The target is the bacterial UPF0225 protein Tbd_0687.

Target sequence: MKRPVEGCTCGSGRPYEACCGRYHAGEPPADAETLMRARYSAYVRGLEAYLRASWHAATRPPTLDLDSTPRPQWIGLTVVSHAPLDATHATVEFVARYKLNGRAFRLHETSRFERVNGNWLYVDGEIRE

Starting nanobody, numbered sequentially along its chain: EVQLVESGGGVVQPGGSLRLSCAASGFTRSSLIMYWYRQAAGIERELIASIFLDIYPYYVDSVKGRFTISRDNSENTMYLQMNSLRAEDTGLYYCARKVVRRREDSDSPLRVYMYWGQGTLVTVSS

Here is the predicted structure of the unmutated complex.
């Protein structure tokens, strides 16, 4: 029995395959907000290779183990603002919510993104209150 | 300016435990990864553990199962719980993090360097 189509975990309201699934399959995001949403969905889906490939090499961790325990349960994303600074620099402010060991947490971050050789990449972020 | 201050080192018997702390002061909490390195006498510093936010730890094989890294992003403090200590764990323990240098203009390459604390000494001996 088909249930209502679940929207992409990034909160766009579109099905995954028509939203973040495109980017996970190789389509380059057109802007930093789109990349940020795709990266959030990659955390939800455990797509470590996508996260590393979309991370600026200078700030990328040597390894990232998404299967580490306890594993967070990502429960929501709210994009607060997207600020294109110029053709190759942007910030995205967001709140991501997750549970860890049954306790709810918030990650409130203003993330920096750079476009390098035509590809948007995550650099780092300032964590807010 | 970021300042990293390690504490909790000391002398302990083999099989014992210590808990190291790394207090980061300097203002903006960052999503960048924090690291624990150690340096035995005559050897280069070696990575032993890292943590992204307070969620995703990583350990090298020689300490996996014995050491536990954690991070409190609300207090910008990192910890290393060291259990089942061995003589080969003796050394100077450093916390570290990457620092992204502020750009001078939009065309400058992103510059990142590792910022180090001063270290805390761990001695495992009878």

Every structure here is a prediction, and every verdict on binding comes from scoring a modelled interface, with nothing measured.

The first mutant changes the binder's R to H at position 29, in CDR1, and F to M at position 52, in CDR2. R29 lies against target I127 and shares a backbone hydrogen bond with it, while F52 rests on target Y43 and W55. Predicted binding is weaker, so the starting design remains the current lead. H29 hydrogen bonds to target E126 instead, and M52 meets the same aromatic pair as before. A flexible methionine may suit those rings less well than phenylalanine, though the lost charge at position 29 could also matter.

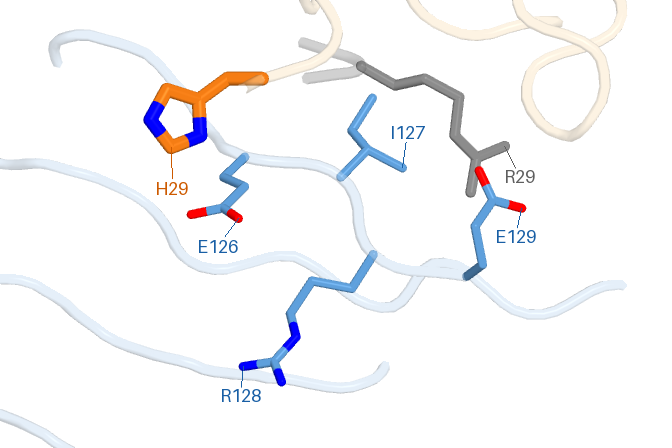
R to H at binder position 29 near target E126 and I127, with the old side chain gray, the new one orange and target residues blue. In every panel, a dashed line is a polar contact in that particular model; only those that persist from model to model count as bonds in the text.

The second mutant pairs R to L at position 29 with S to I at position 30, whose serine hydrogen bonds to the backbone of target G125. It is a much poorer predicted binder. L29 leans on target E126, and I30 takes over the backbone pairing with target I127. Farther off, binder Y35 leaves target P62, and binder R103 loses its salt bridge to target E114. Two greasy side chains are plausibly a poor match for this acidic stretch of target strand.

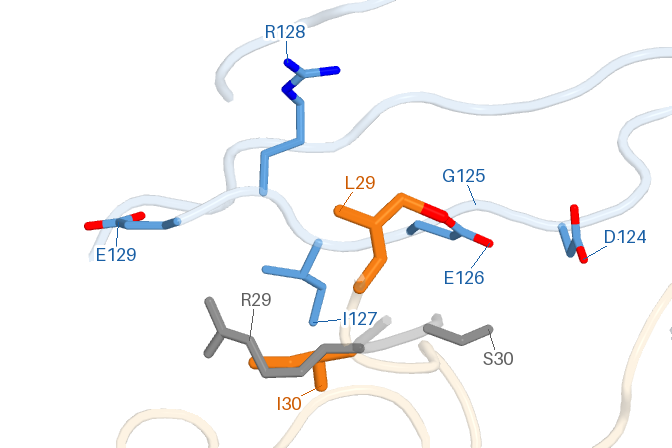
R to L at position 29 and S to I at position 30, beside target G125, E126 and I127.

Next, R to Y at position 29 accompanies I to F at position 33, a CDR1 residue that touches target P61. By the score, the mutant is far inferior. Y29 contacts target E126 and hydrogen bonds to target R112, while F33 reaches target W55 as well as P61. Binder K98, however, loses its hydrogen bond to the backbone of target A58. The larger ring at position 33 may nudge the binder out of place, or the missing arginine may be the cost.

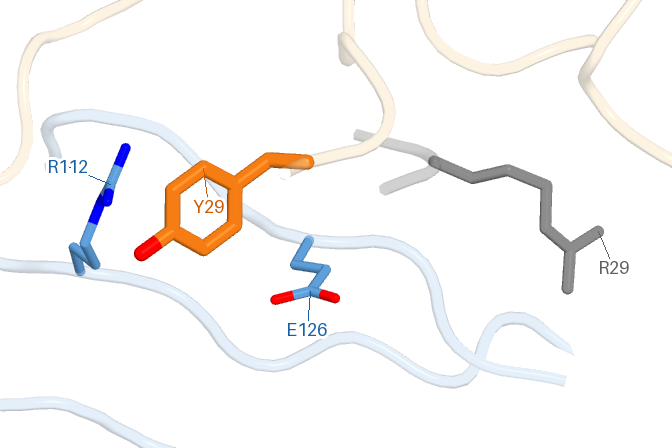
R to Y at position 29 near target R112 and E126, with the old binder laid onto the new pose.

The fourth mutant carries L to D at position 32 and F to P at position 52. In the current lead, L32 of CDR1 sits against target T59 and D124, and F52 covers target Y43 and W55. Predicted binding is much weaker, and the model finds no reliable placement for the binder, so there are no new contacts to read. Aspartate could be repelled by target D124, while proline removes an aromatic face and constrains the backbone.

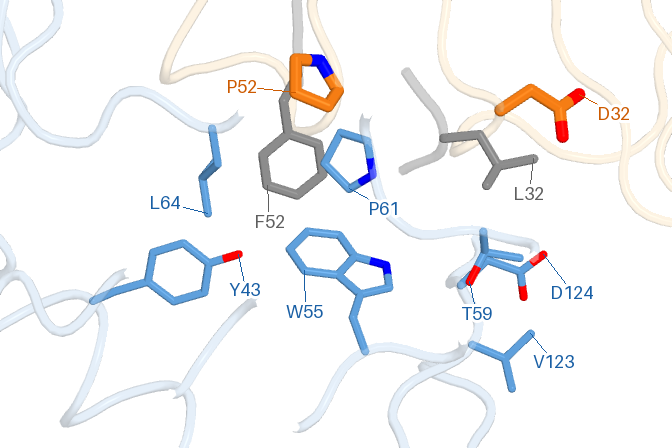
F to P at position 52 and L to D at position 32, with target Y43, W55, T59 and D124.

The fifth mutant combines L to N at position 32, P to T at position 57 and R to Y at position 102. L32 touches target T59 and D124, P57 in CDR2 touches target S68, and R102 in CDR3 has no consistent partner. This is a better predicted binder, and it becomes the current lead. N32 hydrogen bonds to target E109 and Y122 and lies against G125 and I127. The backbone of T57 bonds to target S68, and Y102 settles on target H89. Binder R29 gains a salt bridge to target E126, while binder R103 gives up its bridge to target E114. A neutral amide seems well suited to the polar groups around position 32, but the gain cannot be assigned to any one replacement.

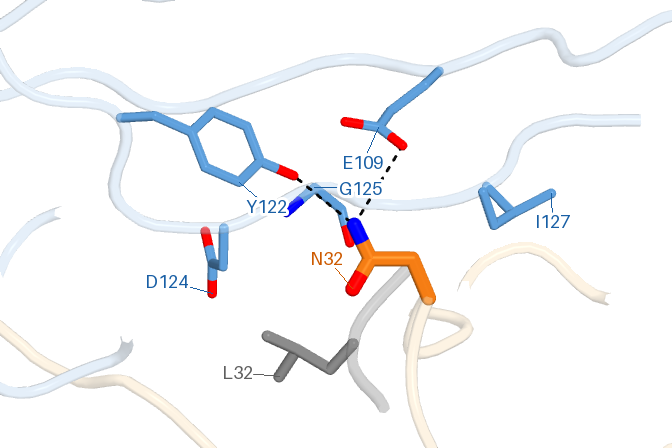
L to N at position 32 among target E109, Y122, G125 and I127, with the old binder laid onto the new pose.

On this background come R to H at position 29, S to K at position 30 and Y to F at position 56. R29 pairs with target E126, and S30 only grazes the same strand. Y56, in CDR2, nestles among target Y43, L66 and P72 and hydrogen bonds to W74. Predicted binding is essentially unchanged, and the current lead is kept. H29 hydrogen bonds to target E126, K30 pairs its backbone with target I127, and F56 fills the same hydrophobic patch, also touching target L64 and W74. The tyrosine hydroxyl may be dispensable, and lysine may restore the charge lost next door, although opposing effects could simply cancel.

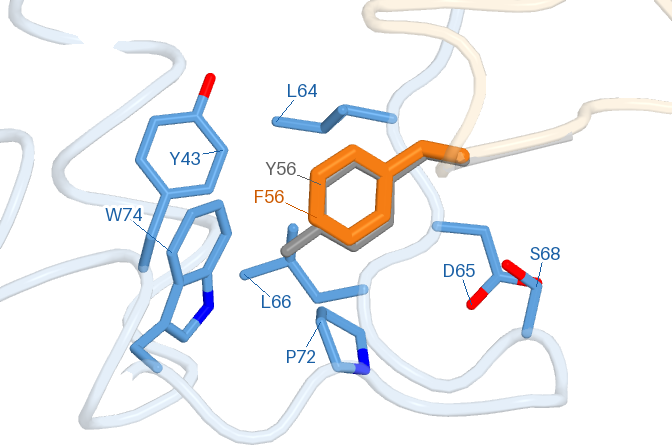
Y to F at position 56, surrounded by target Y43, L64, L66, P72 and W74.

The seventh mutant has N to Y at position 32, L to M at position 53 and Y to K at position 56. N32 bonds to target E109 and Y122, L53 of CDR2 rests on target L107, and Y56 occupies the hydrophobic patch. The result is far inferior by the score, with no trustworthy model of the complex. Tyrosine may be too large for the asparagine's site, and lysine would bring a charge among nonpolar side chains.

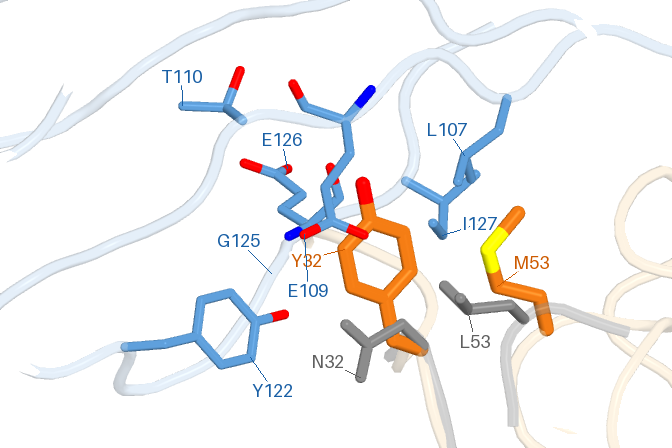
N to Y at position 32 and L to M at position 53 near target L107, E109 and Y122, with the mutant laid onto the earlier pose.

Two CDR3 replacements follow, D to S at position 107 and L to I at position 110. D107 makes no lasting contact, whereas L110 lies on target H56 and V123. Predicted binding is stronger, and both pass into the current lead. I110 keeps those partners and adds target E114, through both packing and a hydrogen bond from its own backbone. Binder V112 also reaches target T59, while S107 still has no regular partner. The branched isoleucine may seat the loop better, and removing an aspartate may ease the approach to an acidic surface.

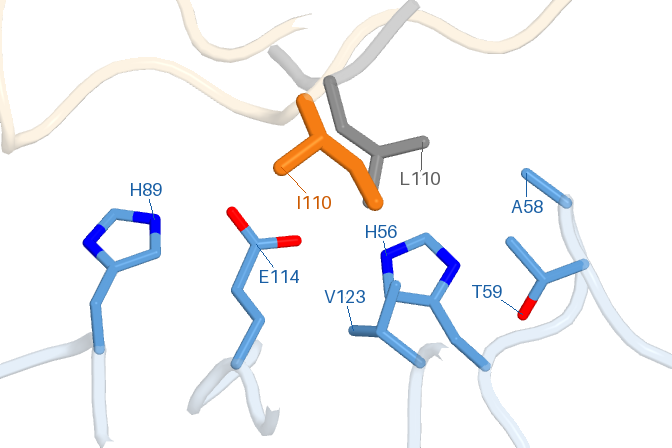
L to I at position 110, with target H56, E114 and V123.

Also in CDR3, the ninth mutant makes V to R at position 100 and Y to D at position 102. V100 touches target R112 and V123, and Y102 touches target H89 and R112. A much poorer predicted binder results. R100 forms a salt bridge with target D124 but sits close to the positive target R112, and D102 holds on to nothing. The backbone bond from binder I110 to target E114 also disappears. Repulsion and the lost ring probably outweigh the new contacts, including those of binder R103 with target H89 and E114.

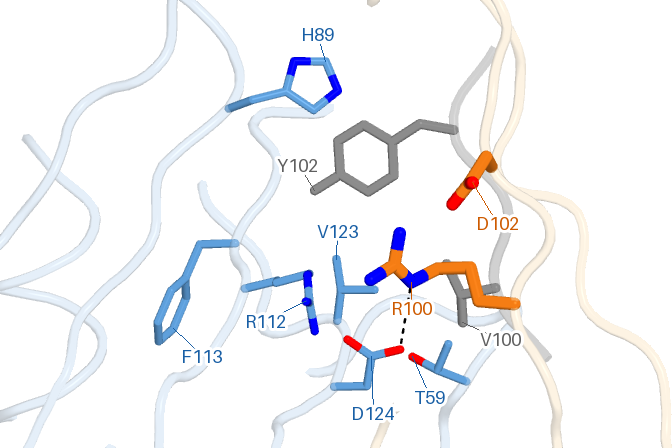
V to R at position 100 and Y to D at position 102, near target H89, R112, V123 and D124.

The tenth mutant joins R to Y at position 29, T to A at position 57 and I to L at position 110. R29 bridges to target E126 while lying against R112, T57 merely brushes target D65 and S68, and I110 engages target H56, E114 and V123. Predicted binding is far weaker. Y29 touches target E126 without a charge to pair with it, A57 stays peripheral, and L110 retains only target H56. The lost salt bridge and looser CDR3 packing are the likeliest causes.

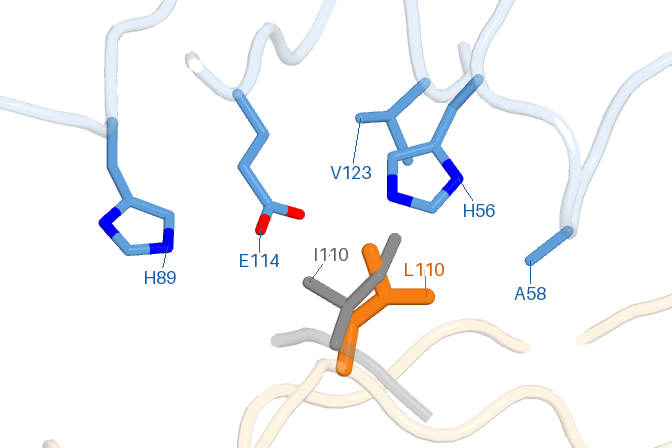
I to L at position 110, beside target H56, E114 and V123.

The next mutant introduces I to L at position 33 and R to I at position 101. I33 contacts target P61, and R101 in CDR3 has no stable contact. It is superior by the score and takes over as the current lead. L33 still meets target P61, and I101 is no more engaged than the arginine was, so their own contacts do not explain the gain. Their neighbours add hydrogen bonds, from binder N32 to the backbone of target G125 and from the backbone of binder Y102 to target H89, which suggests a small adjustment of the loops.

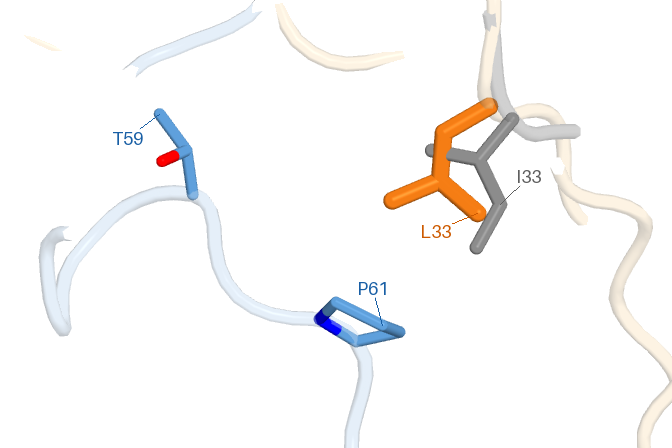
I to L at position 33, with target T59 and P61.

The twelfth mutant brings together R to Y at position 29, F to E at position 52 and L to S at position 53. R29 now forms salt bridges with target D124 and E126, F52 lies on target Y43 and W55, and L53 on target L107. It is a far poorer predicted binder, and its position on the target is uncertain. Stripping out two hydrophobic contacts along with the charge pairing probably leaves too little to hold CDR1 and CDR2 in place.

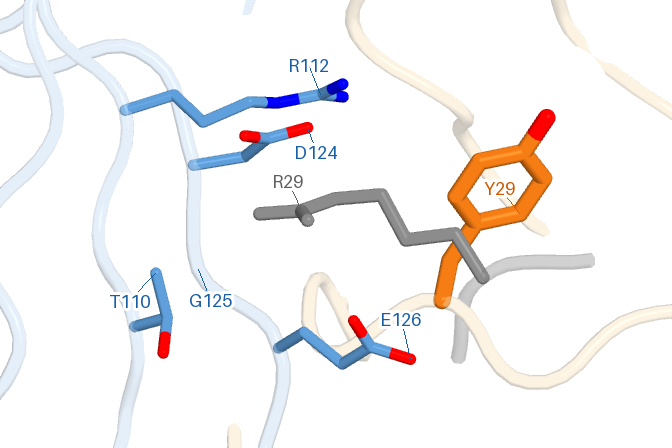
R to Y at position 29 near target R112, D124 and E126, with the mutant laid onto the earlier pose.

In the thirteenth mutant, L to I at position 33 comes with L to P at position 53. These leucines touch target P61 and L107, respectively. Predicted binding falls steeply, and no dependable bound arrangement emerges. Since earlier designs dock with isoleucine at position 33, proline is the likelier cause. It shortens the reach toward target L107 and may distort CDR2.

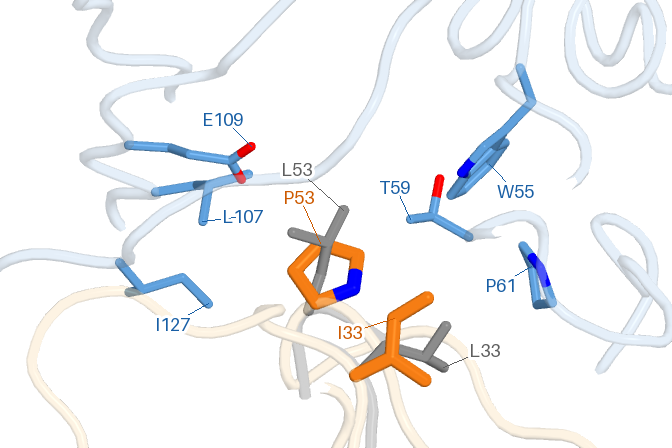
L to I at position 33 and L to P at position 53, with target P61 and L107.

Another mutant makes P to R at position 109 and I to K at position 110. P109 of CDR3 only skims target E114, while I110 fits against target H56, E114 and V123. This one is inferior by the score. R109 finds no steady partner. K110 gains a hydrogen bond to target H56 and a salt bridge to E114, but drops the contact with V123, and binder N32 and Y102 lose some hydrogen bonds. The ion pair apparently fails to repay the lost nonpolar fit, though removing proline may also loosen the loop.

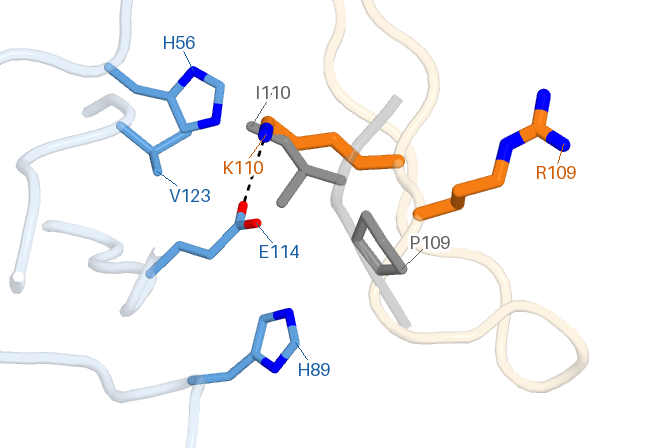
I to K at position 110 and P to R at position 109, near target H56, E114 and V123.

The fifteenth mutant has S to Y at position 30 and Y to W at position 35, both in CDR1. The backbone of S30 bonds to target E126, and Y35 lightly touches the target loop from T59 to P62. Binding is predicted to be much weaker. Y30 pairs its backbone with target I127, and W35 presses on target P61 and P62. Meanwhile, the hydrogen bonds from binder N32 to target G125 and from binder Y102 to target H89 vanish. The added bulk may make local contacts at the expense of the overall fit.

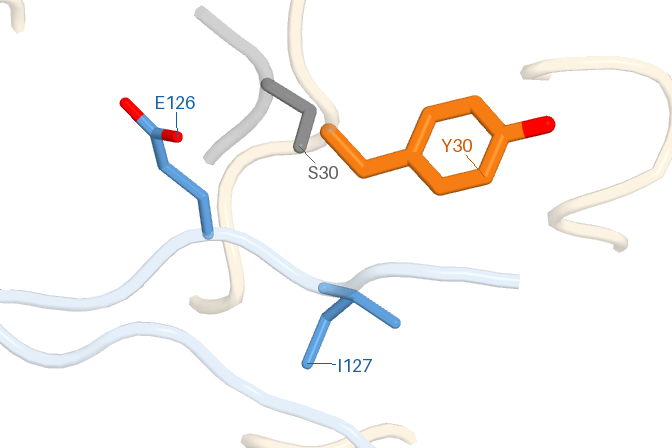
S to Y at position 30, beside target E126 and I127.

The sixteenth mutant carries V to W at position 100 and Y to I at position 102. V100 rests on target V123, while Y102 lies among target H89, R112 and F113 and hydrogen bonds to the backbones of A90 and F113. The score places it far below the current lead. W100 contacts target R112 and bonds to D124, but I102 is disengaged, and binder R103 loses its hold on target L85, D86 and H89. As with aspartate at position 102, losing the tyrosine seems to release this part of CDR3, although both mutants also enlarge position 100.

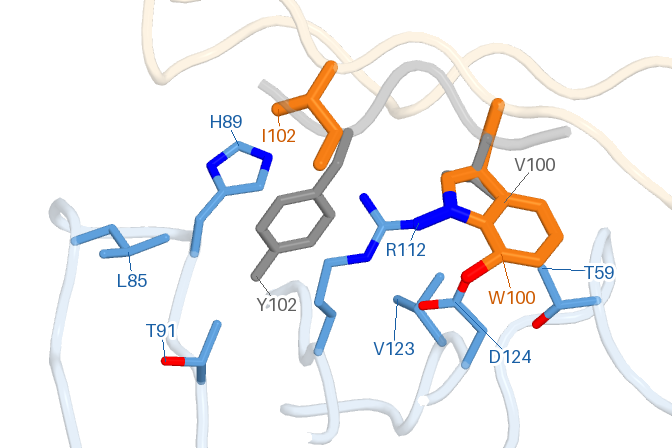
V to W at position 100 and Y to I at position 102, with target H89, R112, V123 and D124.

The best design of the series is the eleventh mutant, a far better predicted binder than the start, with a confidently modelled interface. It differs from the start by N32, L33, T57, I101, Y102, S107 and I110.

Final sequence: EVQLVESGGGVVQPGGSLRLSCAASGFTRSSNLMYWYRQAAGIERELIASIFLDIYTYYVDSVKGRFTISRDNSENTMYLQMNSLRAEDTGLYYCARKVVIYREDSSSPIRVYMYWGQGTLVTVSS

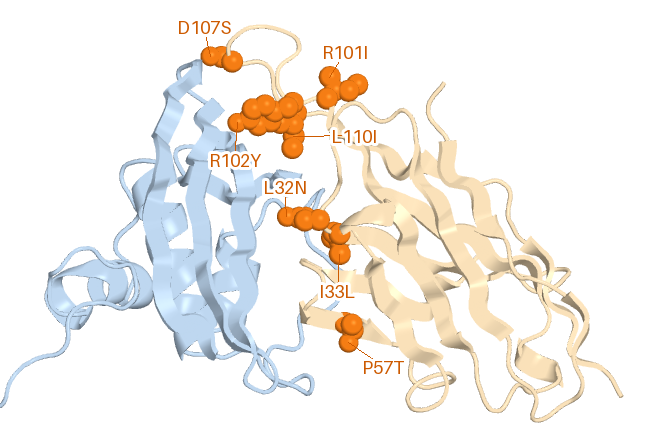
The whole final complex, with the target pale blue, the binder pale orange and side chains that differ from the start as orange spheres.

Against this target, the predictions favor polar side chains where CDR1 meets the acidic strand. Binder position 29 does well as an arginine paired with target D124 and E126, and position 32 as a compact amide bonded to target E109 and Y122. Beside them, leucine at position 33 covers target P61. In CDR2 the preference is hydrophobic: phenylalanine at 52 for target Y43 and W55, leucine at 53 for target L107, and tyrosine or phenylalanine at 56 for the patch around target L66, P72 and W74. In CDR3 the favored set is a small valine at 100, tyrosine at 102 against target H89, R112 and F113, and isoleucine at 110 against target H56, E114 and V123.

The predictions disfavor proline or polar residues at binder positions 52 and 53, charges at 56, 100, 102 and 110, aspartate at 32, leucine or tyrosine at 29, and larger aromatic side chains at 30, 32, 33, 35 and 100. Because every mutant contains several replacements, each preference is an inference from combinations. Taken together, they favor keeping all three loops seated over adding a new contact in any one of them.